Nanobody substitutions at an interface with ribosomal protein eS24

The nanobody covered a largely helical surface of small ribosomal subunit protein eS24 from an unclassified Candidatus Bathyarchaeota archaeon, where aromatic and aliphatic side chains lay among acidic and basic ones. All structures and effects described here came from computation, and none was measured in an experiment.

Target sequence: MDIEVLEEFYNPLLERREVRFQVKHPGSATPERFKVRQALREVFNVDLDRLFILRLVTKTGMNVSEGICHIYENPENVKYLVPRHIYVKNLPPEERAKLKEAR

Starting nanobody sequence: QVQLVETGGGLVQPGGSLKLSCAASGSSIGNYEMGWYRQAPGKQRELVATMVYFYAEISEDSVKGRFTISRDNAKNTVYLQMNSLKPEDTAVYYCNARDLITLGKEYWGQGTQVTVSS

Computed backbone of the complex, before any changes:
């Protein structure tokens, strides 16, 4: 897959980068959020605990998805600013299954 | 690769408190599922608590409400706060890191002894 950054805005009040991006995945189905997170981590050279995908939607035609992610300057702010359901969606599928089993 | 060192164990009376530390080096804890396990003599090692990113889960019912997992990113360290300790909490406590980038890799600390006795 190939990542293209479309727009980036720095929010100084929340100390986070707000990024609109595009994923090109020719010959492939929509990639999982976890795999897109790993690719974005490489693009931005940040740890996984700083980067969260808010939205990822496949566009018709060219096997292209468009998304929004937030990159936190201080990962300790994540616990106050990222809703639990977004946090859970950004886990690997196996880790999400563990949370459901652990009750 | 990450190396893990536990500290903070010791002897404590029932009802007492201890705070365990797991100092990580060689890699950022932000890319790992961090966990605390314990193994009492003659028993299997059991999961106590985990933390992925900043989401914490206490896995053992007998310690819910008494134990808390937390982290300090500046020190690259994970903690287990243990309150209202009981003799049944006596065990070697181990820190664990599961790699979230290179799935399937797992790292352990050497363990720290916690003894709760009158």
């Amino acid at each position: 897959m190939d990542i293209e950054v479309l727009e980036e805005f720095y929010n100084p009040l929340l100390e986070r980068r707000e990024v609109r991006f595009q994923v090109k995945h020719p010959g492939s189905a929509t990639p999982e959020r976890f795999k897109v997170r790993q690719a974005l981590r490489e693009v931005f050279n940040v740890d996984l605990d700083r980067l969260f995908i808010l939205r990822l939607v496949t566009k018709t035609g060219m096997n292209v998805s468009e998304g929004i992610c937030h990159i936190y300057e201080n990962p300790e702010n994540v616990k106050y600013l990222v809703p639990r359901h977004i946090y859970v969606k950004n886990l690997p599928p196996e880790e999400r299954a563990k949370l459901k089993e652990a009750r | 690769q990450v190396q893990l060192v536990e500290t903070g164990g010791g002897l404590v009376q029932p009802g007492g408190s201890l705070k365990l530390s797991c100092a990580a080096s060689g890699s950022s804890i932000g890319n790992y599922e961090m966990g605390w396990y314990r193994q009492a003599p003659g028993k299997q090692r059991e999961l106590v608590a985990t933390m992925v990113y900043f989401y914490a889960e206490i896995s053992e019912d007998s310690v819910k409400g008494r134990f808390t997992i937390s982290r300090d990113n500046a020190k690259n360290t994970v903690y287990l706060q243990m309150n209202s300790l009981k003799p049944e909490d006596t065990a070697v406590y181990y820190c664990n890191a599961r790699d979230l980038i290179t799935l399937g890799k797992e790292y352990w600390g050497q363990g720290t002894q916690v003894t709760v006795s009158s």

Numbering is sequential along each chain and follows no antibody scheme. In the starting model, the binder's CDR1 loop met target D47, L48 and D49, CDR2 lay against target Y87, L91 and their surroundings, and CDR3 reached target F34, Q38 and R41. Each design was compared with the parent sequence, meaning the best sequence up to that point.

V52P, in CDR2, was predicted to destabilize the complex greatly. The valine had rested against target L91 and made a backbone hydrogen bond to target Y87. The design could not be placed reliably on the target, possibly because the proline ring restricted the backbone shape of the loop. V52 was retained.

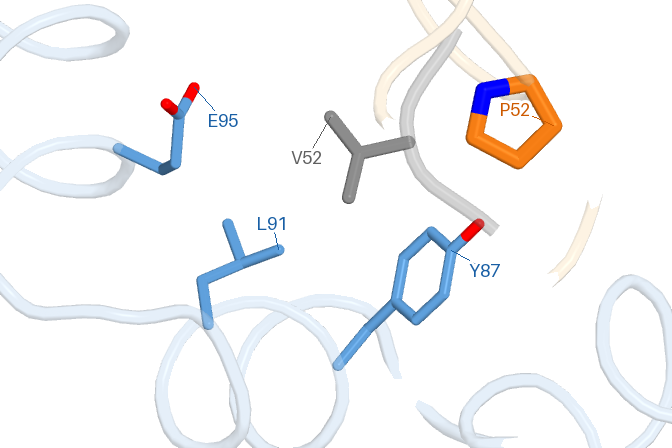
V52P overlaid on the parent's pose, with the old side chain in gray, the new one in orange and target Y87, L91 and E95 in blue. These views use one predicted model apiece and draw its polar contacts as dashes; a bond that most other predictions lack is treated as absent in the text.

F54Y, also in CDR2, left predicted affinity essentially unchanged. Both rings lay against target P75, E76 and K79, and the added hydroxyl formed no hydrogen bond to the target, suggesting that the shared ring supplied the useful contact. The starting sequence remained the parent.

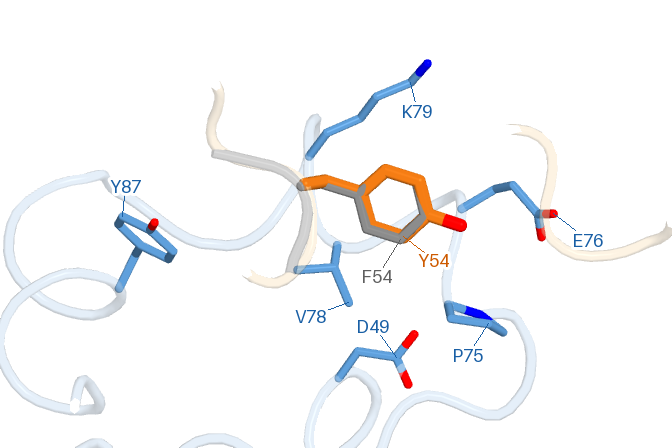
F54Y beside target P75, E76, V78 and K79.

With V52I/F54Y, predicted affinity was higher. The larger isoleucine kept the contact with target L91 and reached target E95, although the backbone hydrogen bond to target Y87 was lost. Binder Y54 rested on target K79. Because F54Y alone had been neutral, the gain probably came from V52I, by itself or in concert with the tyrosine. Both substitutions entered the parent sequence.

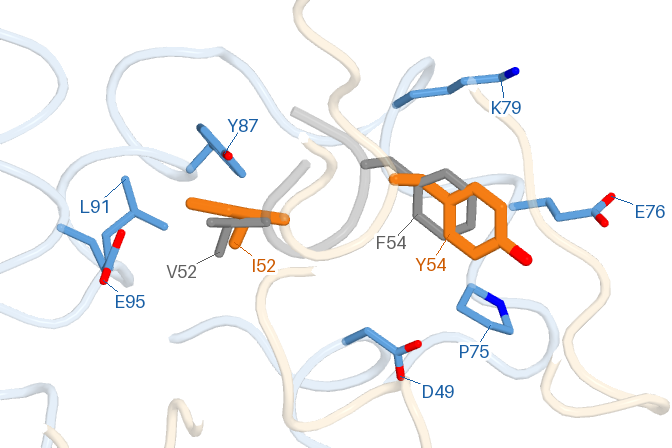
V52I/F54Y with target K79, Y87, L91 and E95.

Y54K was predicted to be very harmful. The tyrosine had lain along target K79, whereas the lysine design had no dependable binding geometry. Replacing a broad ring with a flexible, positive side chain next to a target lysine may have both removed packing and introduced repulsion. The parent kept Y54.

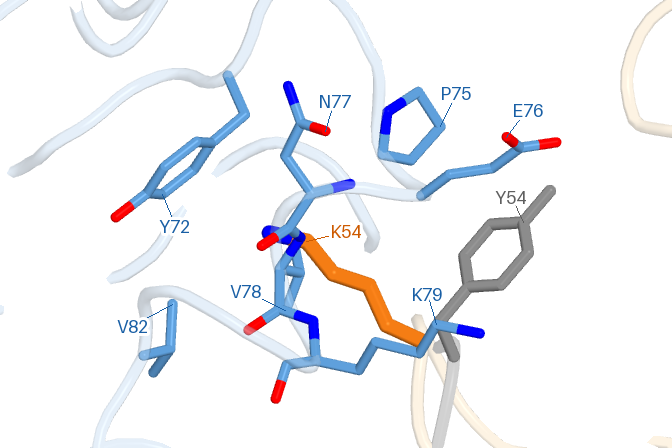
Y54K superimposed on the parent's pose near target P75, V78 and K79.

E33I, in CDR1, was predicted to stabilize the complex. The glutamate had sat close to another negative side chain, target E95, and isoleucine packed against that residue instead. Relief of repulsion and added nonpolar contact were the likely benefits. A salt bridge between binder R98 and target E94 disappeared, while binder I52 gained contact with target L99. E33I was carried forward.

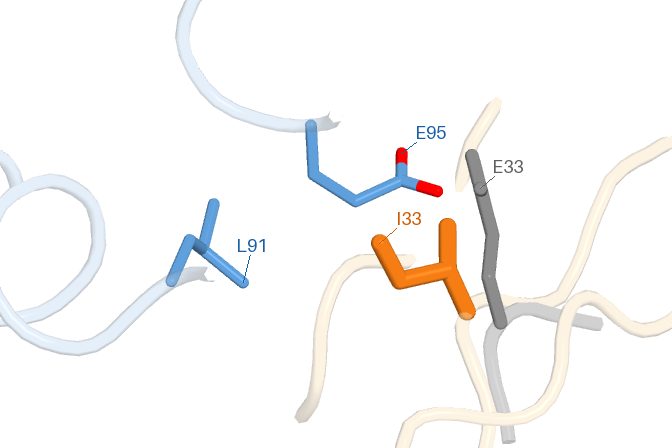
E33I next to target L91 and E95.

The CDR1 pair N31D/I33E gave much lower predicted affinity. Binder N31 had hydrogen-bonded to target D47 and the backbone of target L48, and binder I33 had touched target E95. No reliable arrangement emerged for this design, which was discarded. Each substitution would bring a negative charge toward an acidic target residue, but their contributions could not be separated here.

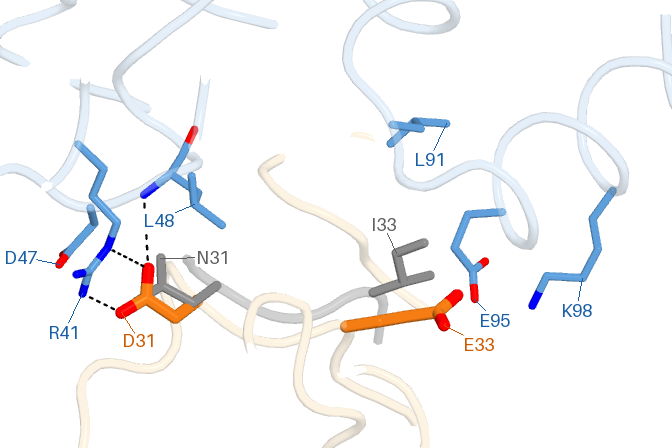
N31D/I33E with target D47, L48, L91 and E95.

G30K, in CDR1, was predicted to be strongly destabilizing. The glycine had formed a main-chain hydrogen bond with the backbone of target D49, and with lysine the binder's placement became uncertain. Such a close approach may depend on the small size of glycine or on backbone angles that other residues adopt poorly. G30 stayed.

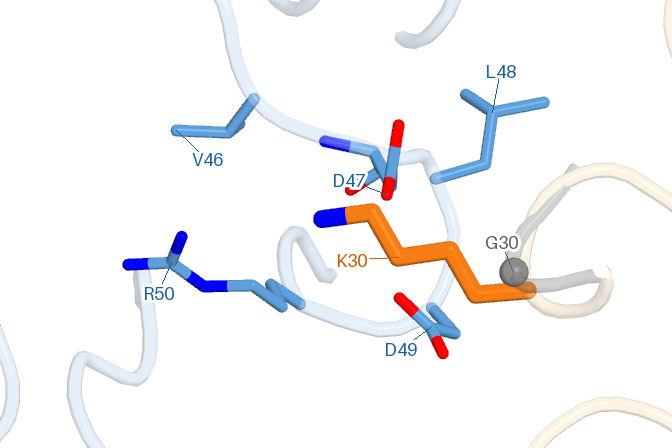
G30K laid over the parent's pose beside target D47, L48 and D49.

N31D alone was predicted to be very harmful. Aspartate kept the hydrogen bond to the backbone of target L48 and gained a salt bridge with target R41, but lost the hydrogen bond to target D47, which it now faced with a like charge. The asparagine amide can donate a hydrogen bond, whereas a carboxylate cannot, and the new salt bridge apparently did not compensate. The substitution was dropped.

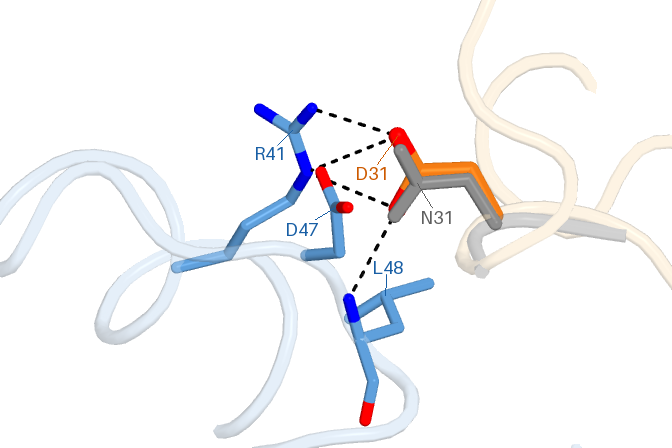
N31D among target R41, D47 and L48.

Predicted affinity was far lower with N31I, and the parent sequence was kept. The isoleucine side chain could reproduce neither of the asparagine's hydrogen bonds, to target D47 and the L48 backbone, and no trustworthy model of the complex resulted. Nonpolar bulk seemed a poor replacement for these polar contacts.

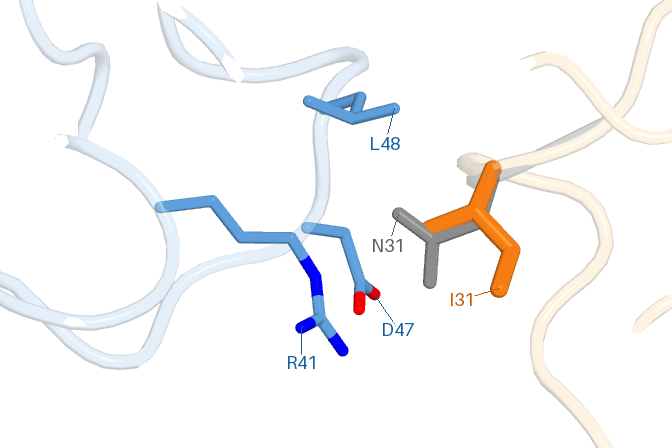
N31I overlaid on the parent's pose near target R41, D47 and L48.

N31G/Y54R was predicted to destabilize the complex severely. It removed the amide that bonded to target D47 together with the ring that, in this parent, lay against target D49, P75, V78 and K79. The design had no well-defined position on the target, and either loss could have been responsible. Neither substitution was adopted.

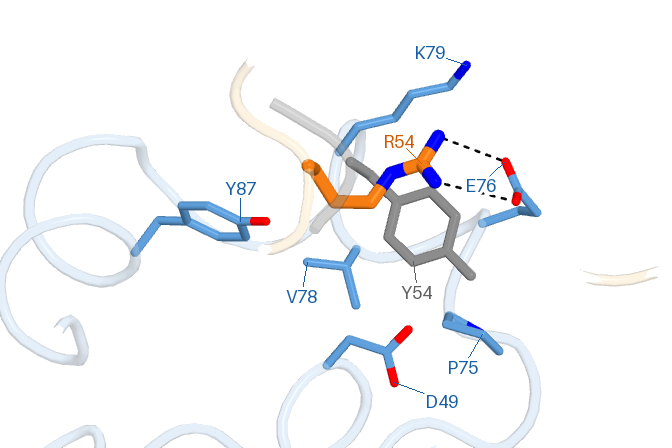
Y54R with target D49, P75, V78 and K79.

Y55T, in CDR2, lowered predicted affinity. Tyrosine had packed against target R84 and Y87 and hydrogen-bonded to the arginine. The shorter threonine hydrogen-bonded to target Y87 but no longer engaged R84, and neighboring binder Y54 lost contact with target D49 and P75. The reach and flat surface of tyrosine appeared to be worth more than the replacement bonds, and Y55 was retained.

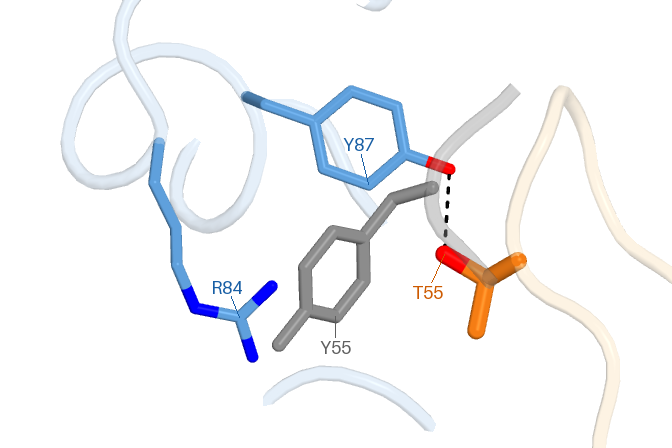
Y55T beside target R84 and Y87.

I52K was predicted to be highly harmful. Isoleucine had contacted target L91 and L99, whereas lysine lay against target Y87 and formed a salt bridge with target E95. Binder Y55 also lost its hydrogen bond to target R84. A surface charge pair, which competes with water, probably could not repay the loss of nonpolar packing on the leucines. The parent kept I52.

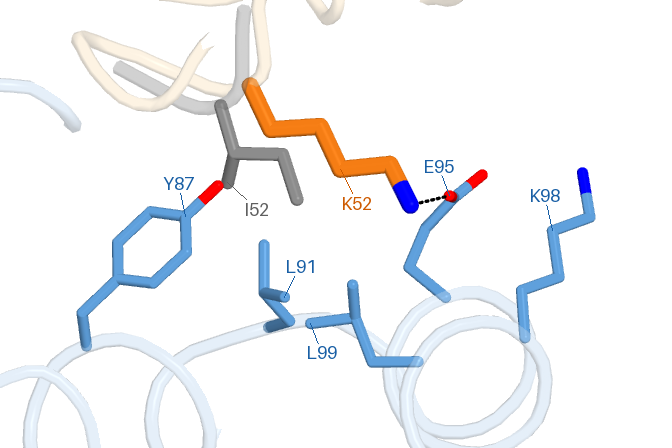
I52K with target Y87, L91, E95 and L99.

For Y54G/Y55T, predicted affinity was much lower. Glycine made no lasting contact where the ring had covered target D49, P75, V78 and K79, while threonine lost target R84 and only grazed target Y87. The decline exceeded that of Y55T alone, implying that the ring at position 54 made its own contribution. Both tyrosines stayed.

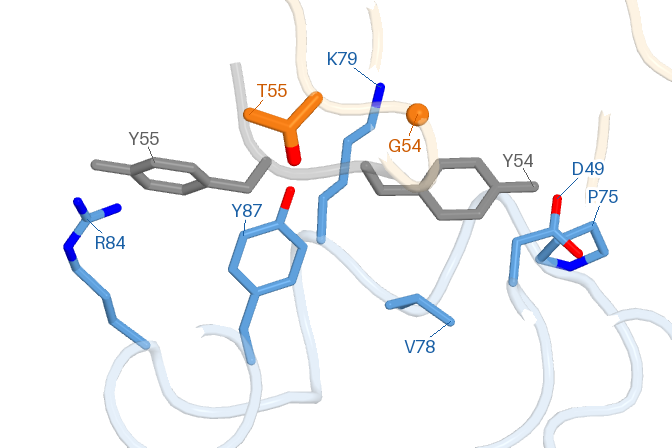
Y54G/Y55T with target P75, K79, R84 and Y87.

G30N/E57Y, spanning CDR1 and CDR2, was predicted to be strongly destabilizing and was set aside. Binder G30 had bonded to the backbone of target D49, while binder E57 had only brushed target L99. The design could not be positioned with confidence. The earlier G30K result cast suspicion on the loss of glycine, although an effect of E57Y could not be excluded.

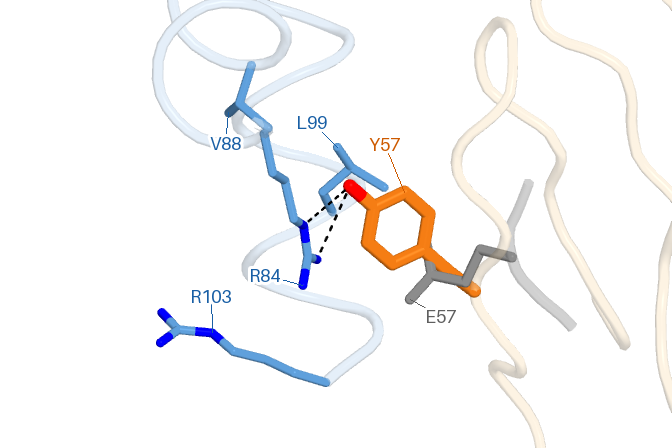
E57Y near target R84, V88, L99 and R103.

N31P/R98K, in CDR1 and CDR3, greatly lowered predicted affinity. The binder's new lysine reproduced the arginine's contacts, including the salt bridge with target E95. Proline, however, lost the hydrogen bonds of N31 and made only marginal contact with target D49. The bonds from binder S28 to target D47 and from binder G30 to target D49 vanished as well. This pattern pointed to disruption of CDR1, though neither substitution was tested alone. The parent was unchanged.

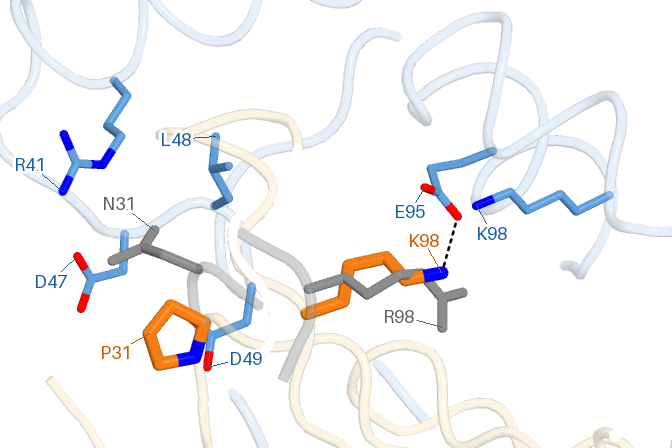
N31P/R98K with target D47, L48, D49, E95 and K98.

G30R was predicted to be very harmful. Arginine formed salt bridges with target D47 and D49, but the backbone hydrogen bond to D49 was gone, and binder S28 and N31 both lost their bonds to target D47. Even a complementary charge thus appeared to cost more than it gained when it disturbed the loop's close fit. Glycine was kept.

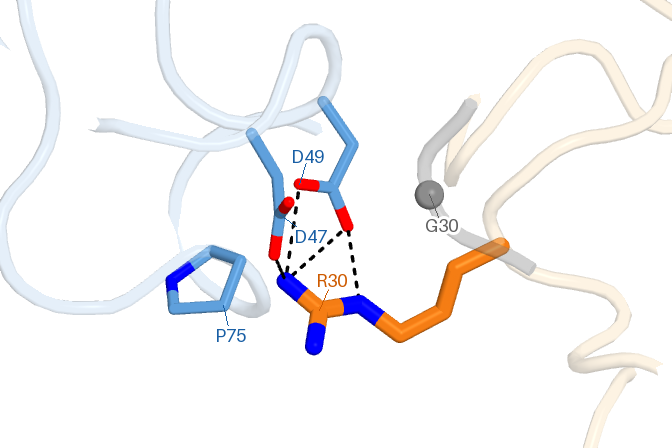
G30R beside target D47, D49 and P75.

With G30H, predicted affinity was far lower, and the design was not adopted. The parent's backbone contact with target D49 gave way to an unresolved binding arrangement. Together with the other replacements at this position, the result suggested a need for glycine itself, regardless of the charge on offer.

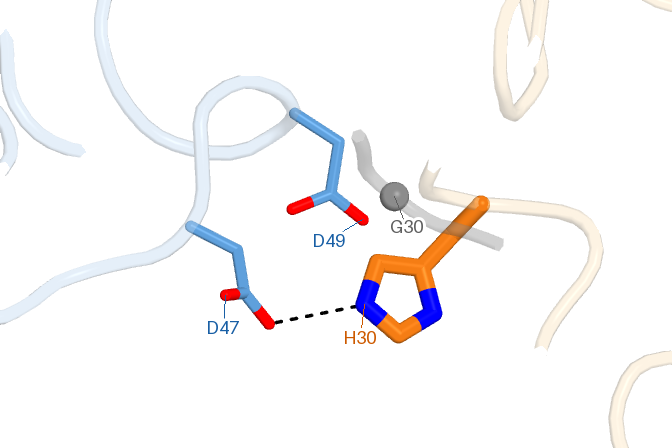
G30H next to target D47 and D49.

Y53A, in CDR2, was predicted to be helpful. Tyrosine had hydrogen-bonded to target R37 and packed against target R37, L48, D49, F52, Y87 and L91. Alanine kept only the contacts with D49 and Y87, while binder L100 in CDR3 newly reached target L48. The contacts did not readily explain the gain, although removing a crowded ring may have let the loops settle better. Y53A joined the parent sequence.

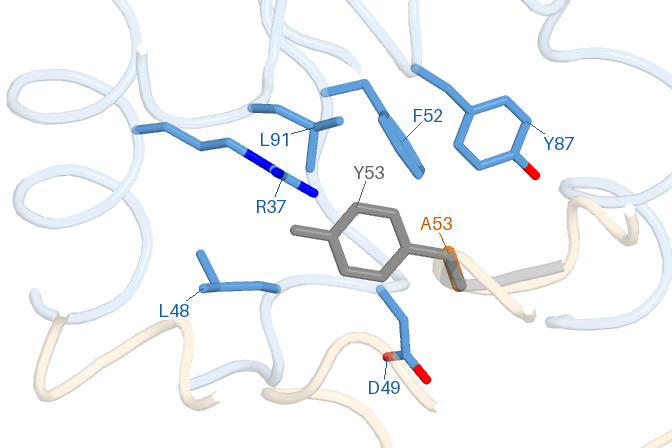
Y53A among target R37, L48, D49, F52, Y87 and L91.

L103I, in CDR3, was predicted to be harmless but offered no clear gain. Leucine and isoleucine both contacted target F34 and P92, suggesting that this nonpolar patch accepted either branching pattern. L103 was retained.

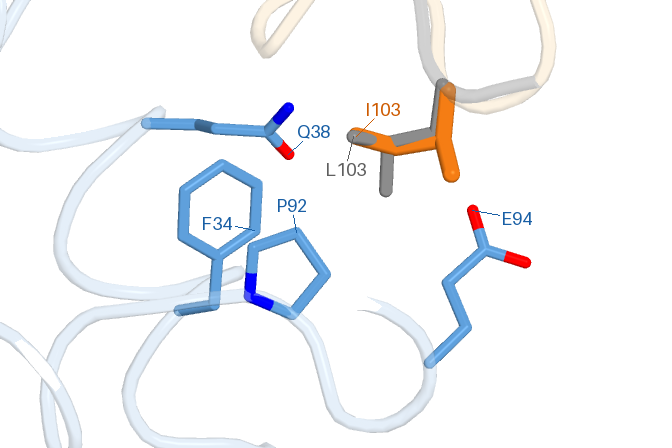
L103I with target F34, Q38, P92 and E94.

The best design overall carried E33I/V52I/Y53A/F54Y. Its predicted affinity was much higher than that of the starting nanobody, and its interface was modelled with confidence.

Final nanobody sequence: QVQLVETGGGLVQPGGSLKLSCAASGSSIGNYIMGWYRQAPGKQRELVATMIAYYAEISEDSVKGRFTISRDNAKNTVYLQMNSLKPEDTAVYYCNARDLITLGKEYWGQGTQVTVSS

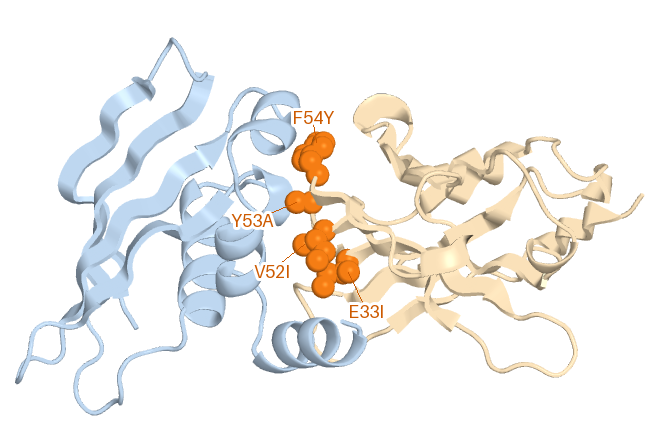
The whole final complex, with the target in pale blue, the binder in pale orange and side chains that differ from the start as orange spheres.

Taken together, the predictions favored a binder that met target D47, L48 and D49 with closely fitted hydrogen bonds from neutral CDR1 residues: glycine at position 30 and asparagine at 31, accompanied by S28. Against target L91, E95 and L99, they favored branched nonpolar side chains, with isoleucine at binder positions 33 and 52. In the rest of CDR2, small alanine was preferred to tyrosine at 53, either aromatic ring suited 54 beside target K79, and tyrosine at 55 spanned target R84 and Y87. Leucine and isoleucine served equally at binder position 103. Salt bridges from binder E57, R71 and R98 to target R84, D49 and E95, respectively, and packing by binder L100 and I101 completed the modelled interface, although their individual value was not isolated.

The predictions disfavored replacing binder G30 or N31, placing acidic side chains beside target D47 or E95, putting proline or lysine at binder position 52, and exchanging the rings at 54 and 55 for the small or basic residues tried. Designs that gained a salt bridge at the expense of existing hydrogen bonds or nonpolar packing, as N31D, G30R and I52K did, had much lower predicted affinity.